The target was the damage-inducible protein DinB from a Flavobacteriales bacterium, or possibly one domain of it. The site lay on a largely helical surface bordered by loops, and the binder was an 85-residue miniprotein.

Target sequence: MKELIDLYAAYDLWANTRIIERLQRESEPVLDRHVKSSFPSLRATLDHIRDSDDIWSQRIFGTAPMQHGDGIDGLLKVSVALSDRVRGLAGADLMAEVGYARANGIKYVQPRWQLLLHCFNHASYHRGQVITIMRQLDLAEVPNTDMVAYQRLLQAKK

Starting binder: SELSLAQQRKIIKRKIEEAEKLRTRVRKELKAVESSSDADSDEGRARKASSRAILEALAELLFLLYELRDDVAAAAEEAASSSSQ

At the site, target residues D47, D51 and D70 supplied negative charge, R43, R50, R59 and R102 supplied positive charge, and F39, I55 and A103 offered nonpolar surface. All structures and outcomes here were computed from models of the interface, not measured. Each step made several swaps in the incumbent, the best binder so far, and these were carried forward only if the variant outranked it.

## Step 1

R27K, K31E and L55I were applied to the starting binder. On its first helix, R27 formed salt bridges with target D47 and D70, and K31 with target E28; on its second, L55 rested against D70. The variant ranked far lower. K27 made neither bridge but remained near the target's positive R43, E31 faced the like charge of E28, and I55 only grazed D70. Lost charge pairing probably accounted for much of the drop.

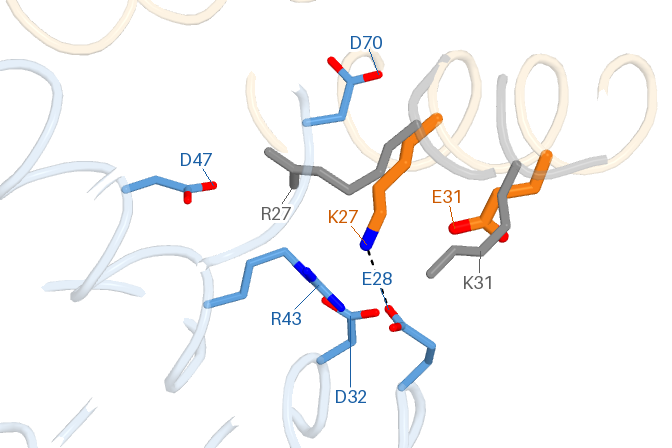
R27K and K31E near target E28, R43, D47 and D70, with old side chains gray, new ones orange and target residues blue. These views use one predicted model apiece and draw its polar contacts as dashes; the text follows the consensus of the predictions, so the two can differ.

## Step 2

L55K and L64P replaced leucines that lay against target D70 and A103, respectively. Predicted affinity was much lower. K55 gained a salt bridge to D70, but P64 hardly reached A103, and binder R23 lost its bridges to target D47 and D51. Proline lacks the backbone hydrogen that a helix needs, so it may have distorted the second helix.

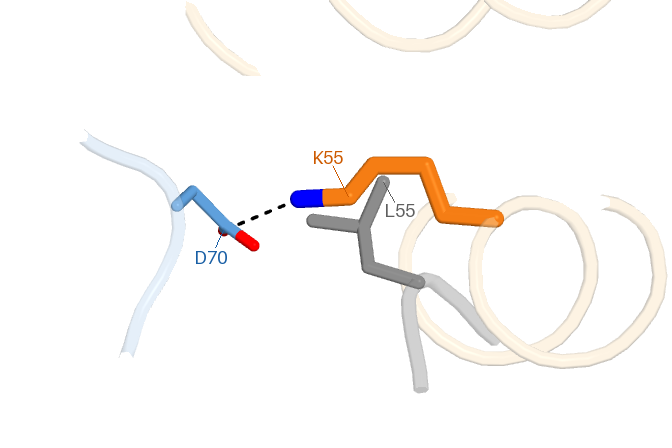
L55K beside target D70.

## Step 3

E67T and L68E altered neighbors on the second helix. E67 formed salt bridges with target R59 and R102 and a hydrogen bond with the backbone of A103, while L68 touched target N104. The pair was predicted to be harmless but no improvement, and was dropped. T67 merely brushed R102, E68 had no stable partner, and binder E20 settled against target P40. The contacts did not explain why such losses cost so little.

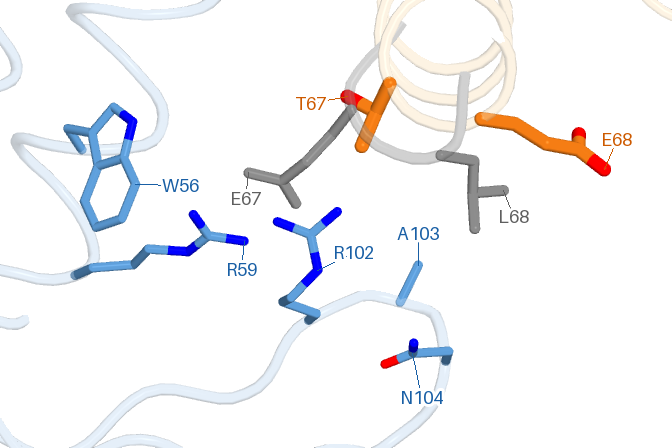
E67T and L68E near target R59, R102, A103 and N104.

## Step 4

A59T changed a small residue at the edge of target R50 and D51, and E67L removed the glutamate paired with target R59 and R102. This variant ranked far worse, and no reliable binding arrangement emerged. Since the glutamate had been dispensable in step 3, its loss alone was an unlikely cause. Leucine may have suited the charged pocket poorly, or the branched threonine may have crowded position 59.

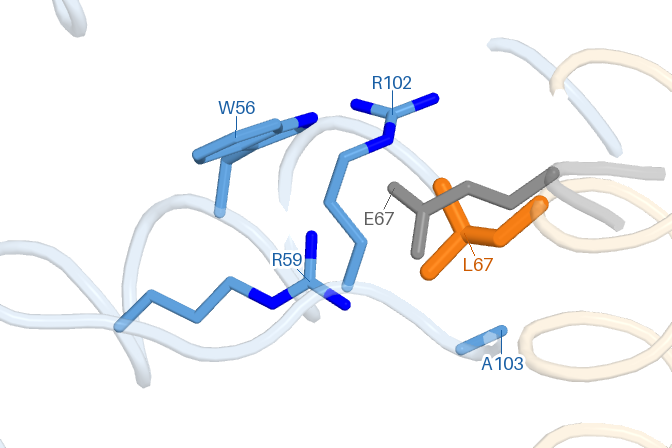
E67L laid onto the incumbent's pose, near target W56, R59, R102 and A103.

## Step 5

E56R and E60V replaced second-helix glutamates that lightly touched target Q67 and I55, respectively. The variant ranked higher and became the incumbent. Both new side chains remained marginal contacts, while binder E20 came to rest on target P40. Valine plausibly suited the nonpolar I55 better than a carboxylate did, and less negative charge may have helped near the target's aspartates, but neither swap could be credited separately.

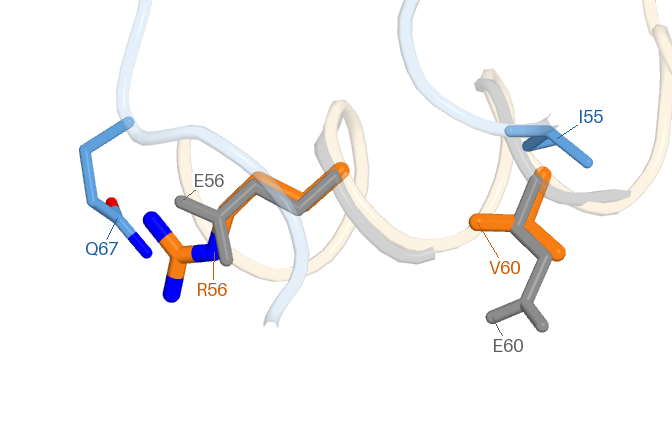
E60V and E56R near target I55 and Q67.

## Step 6

K10E, E43D and I54E changed binder positions that had no consistent contact with the target. Together they were predicted to be helpful, and this variant took over as the incumbent. The new residues also stayed clear of the target, and binder K31 lost its salt bridge to target E28. The contacts offered no explanation for the gain, which may have been an indirect effect on the binder's fold.

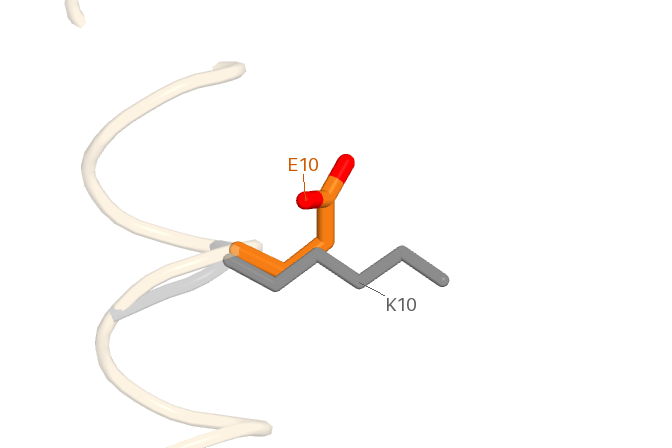
K10E, with no target residue close enough to be drawn.

## Step 7

L55M replaced the leucine against target D70, and F63L replaced the ring nestled among target H48, D51, S52 and I55. The swaps were predicted to destabilize the complex substantially. M55 barely reached D70, and L63 lost H48 while keeping its other neighbors. Leucine probably filled this patch less completely than a flat aromatic ring, although the looser contact at position 55 could also have contributed.

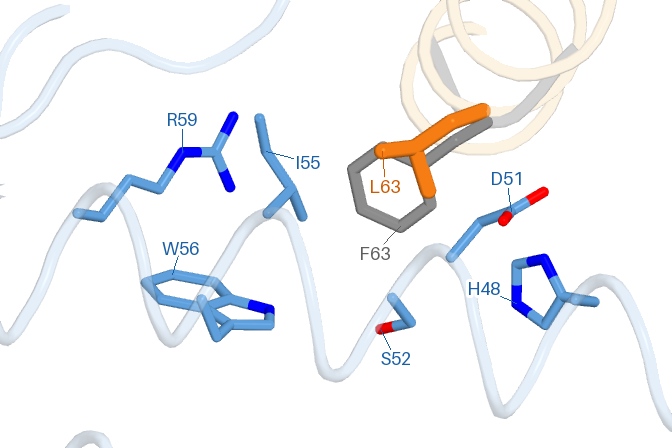
F63L among target H48, D51, S52 and I55.

## Step 8

R23P, F63Y and D71E were tried together. R23 paired with target D47, F63 occupied the patch around target H48 and I55, and D71 made a salt bridge to target R102 and a hydrogen bond to N104. The result ranked lower. Y63 added hydrogen bonds to target S52 and W56, and E71 kept both its partners. However, P23 made no lasting contact and binder R27 let go of target D70, suggesting that proline had unsettled the first helix.

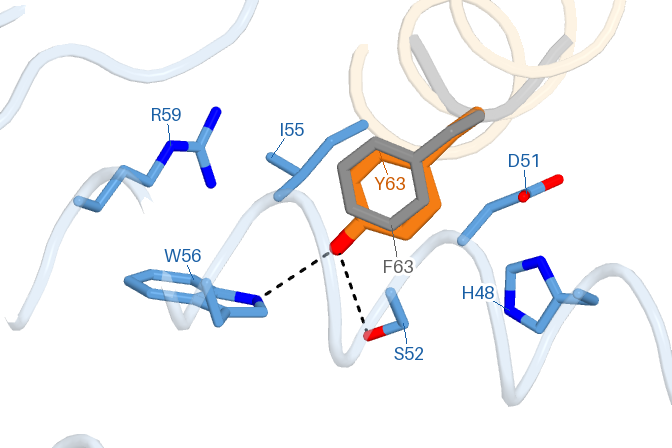
F63Y among target H48, D51, S52, I55 and W56.

## Step 9

K31D, F63Y and L68W came next. K31 only skimmed target E28, F63 sat in the H48 patch, and L68 leaned on target A103 and N104. The combination ranked much worse. D31 put a negative charge beside E28, Y63 hydrogen-bonded to target W56, and W68 touched N104 but not A103. Binder R27 also lost its bridge to target D70. Repulsion at position 31, as in step 1, was one plausible contributor.

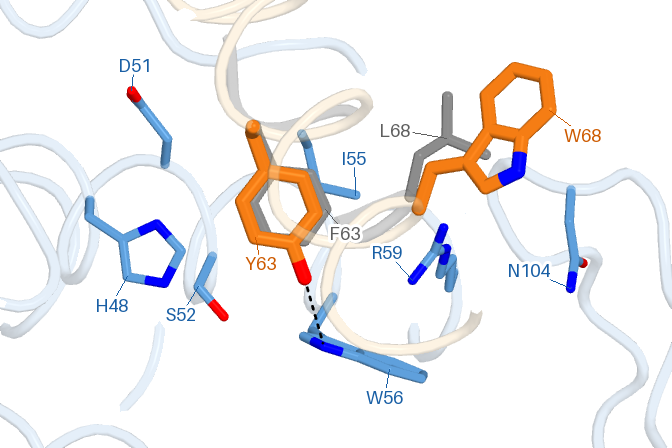
F63Y and L68W near target H48, I55, W56 and N104.

## Step 10

E20D and L64A shortened the side chains that met target P40 and A103, respectively. Predicted affinity fell. Each new residue scarcely reached its partner, and binder F63 lost contact with target H48 and D51. The original lengths apparently filled gaps at the interface, and L64 may have helped to seat the neighboring ring.

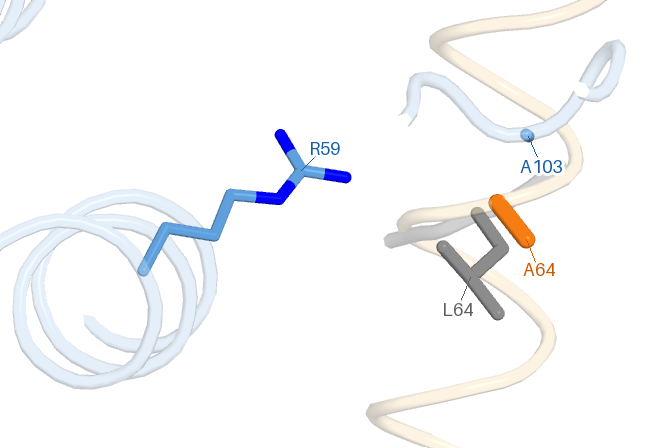
L64A near target R59 and A103.

## Step 11

R27E reversed the charge that paired with target D47 and D70, while E67H replaced the partner of target R59 and R102. The variant ranked far below the incumbent, and its placement on the target was uncertain. A glutamate between those aspartates would be expected to repel them, making R27E a likely cause, though the histidine's share was unknown.

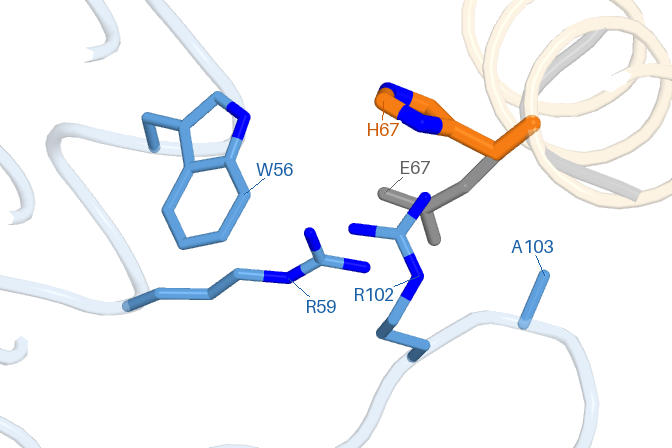
E67H laid onto the incumbent's pose, near target W56, R59, R102 and A103.

## Step 12

S50A and A57R changed second-helix residues that did not consistently touch the target. The ranking was essentially unchanged, so the incumbent stayed. Neither new side chain engaged the target, which probably explained why even a large, charged residue was tolerated at position 57.

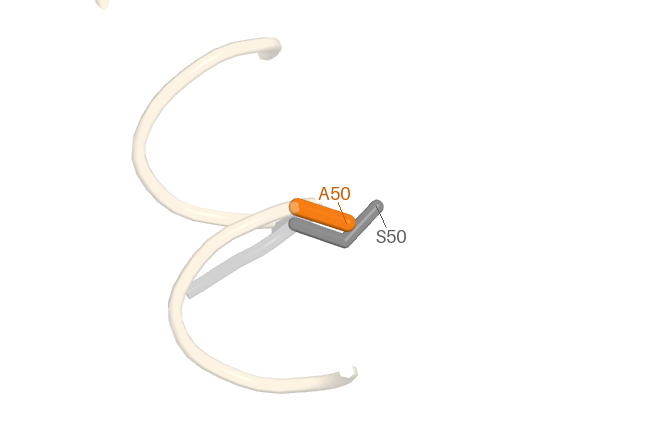
S50A, with no target residue near enough to be shown.

## Step 13

R56F replaced the arginine that grazed target Q67, and D71E lengthened the aspartate that held target R102 and N104. The pair was predicted to be very harmful, leaving no trustworthy model of the complex. Because E71 had kept its partners in step 8, suspicion fell more on phenylalanine at a position that had previously held charged residues, but that swap was never isolated.

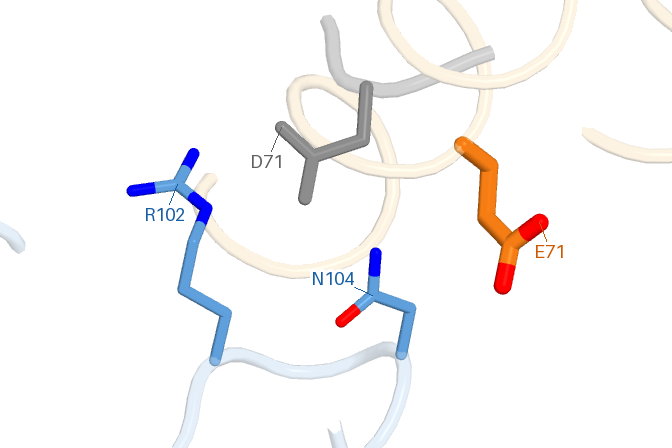
D71E laid onto the incumbent's pose, beside target R102 and N104.

## Step 14

K31Y, A59R and Y66W each introduced a larger side chain. K31 lay at the fringe of target E28, A59 at the fringe of target R50 and D51, and Y66 against target F39. The design ranked much lower. Y31 found no partner, and W66 touched both F39 and H48. R59 of the binder pressed against target D51 and H68, close to the like charge of R50, while binder R23 lost target D47. Together with step 4, this suggested limited room at position 59.

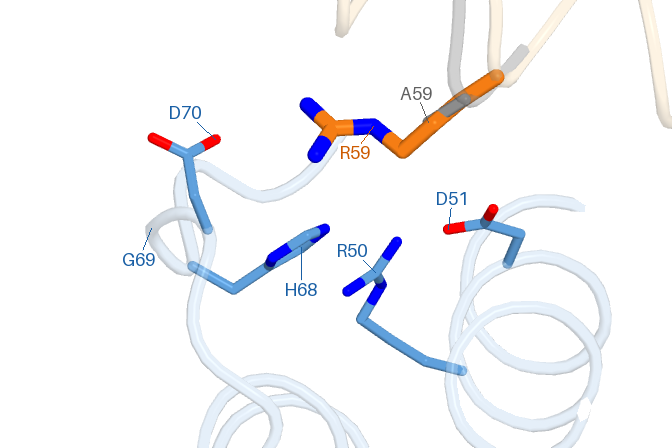
A59R near target R50, D51 and H68.

## Step 15

R27H, V60L and L64Y changed the arginine bridging target D47 and D70, the valine near target I55, and the leucine on target A103. They were predicted to destabilize the complex. L60 made fuller contact with I55, and Y64 retained A103. H27 hydrogen-bonded to target E28 and R43 but formed no salt bridge. A mostly neutral histidine probably could not replace arginine here, even though binder R52 now paired with D70.

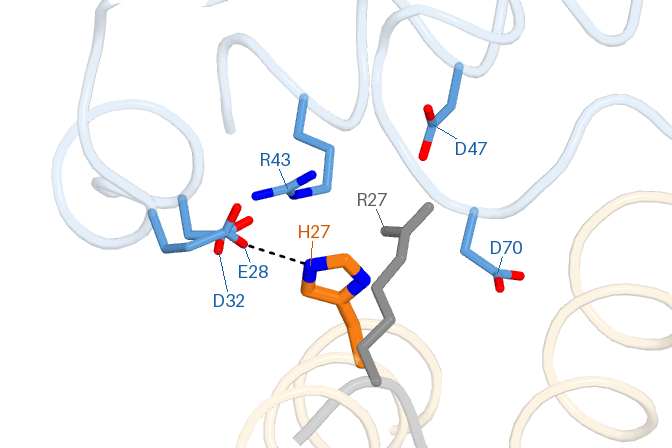
R27H near target E28, R43, D47 and D70.

## Step 16

K31M replaced the lysine bordering target E28, and F63W enlarged the ring among target H48, D51, S52 and I55. Predicted affinity was far lower. M31 lay against E28, while W63 reached target R59 and lost H48. Binder R27 also parted from target D70. The larger ring may have shifted the binder, suggesting that the patch called for a particular shape as well as nonpolar bulk.

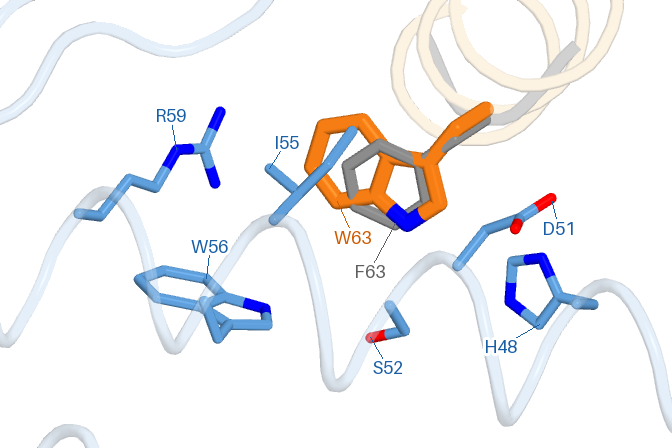
F63W among target H48, D51, S52, I55 and R59.

## Step 17

L64F, Y66E and E67D altered the second helix where L64 met target A103, Y66 met target F39, and E67 bridged target R59 and R102. The variant ranked far worse. F64 kept A103, E66 hydrogen-bonded to target H48, and the shorter D67 held R102 but not R59. Binder R27 and L55 both lost target D70. A charged group probably suited F39 less well than a ring, though any of these swaps could have shifted the binder.

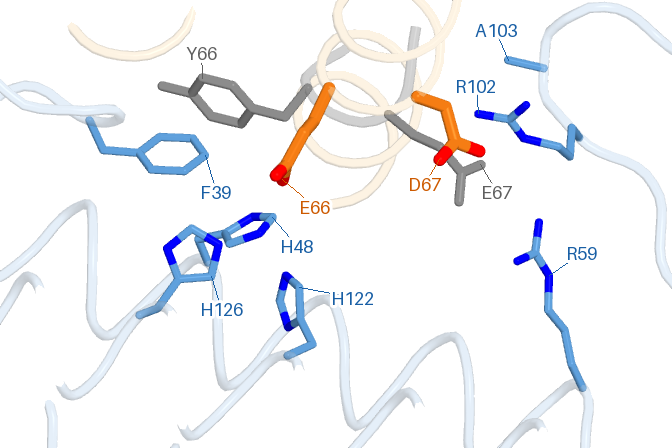
E67D and Y66E near target F39, H48, R59 and R102.

## What the target favored

The best design was the incumbent from step 6, carrying K10E, E43D, I54E, E56R and E60V. It ranked far higher than the starting binder, and its interface was predicted with confidence.

Final binder: SELSLAQQREIIKRKIEEAEKLRTRVRKELKAVESSSDADSDDGRARKASSRAELRALAVLLFLLYELRDDVAAAAEEAASSSSQ

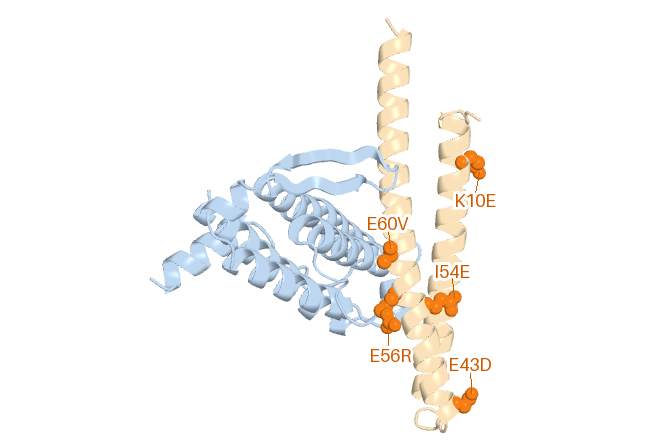
The final complex, with the target pale blue, the binder pale orange and side chains that differ from the start as orange spheres.

Because swaps were always combined, preferences at single positions remained inferences. On the binder's first helix, the predictions favored arginines at 23 and 27, paired with target D47 and, for R27, D70, with E20 reaching target P40. On the second, they favored phenylalanine at 63 against target H48, D51, S52 and I55; variants with leucine, tyrosine or tryptophan there all ranked lower. Around it, L55 met target D70, Y66 met F39, and L64 and L68 covered the A103 loop. Binder R69 hydrogen-bonded to the backbone of target S38. The acidic E67 and D71 complemented target R102, although threonine at 67 was tolerated alongside L68E.

The predicted gains came from swaps at the rim or away from the interface, with the central residues left intact. The predictions argued against proline within the helices, negative charge at 27 or 31, larger residues at 59, and shortened side chains at 20 and 64. Added hydrogen bonds or salt bridges did not rescue variants that had lost established contacts elsewhere.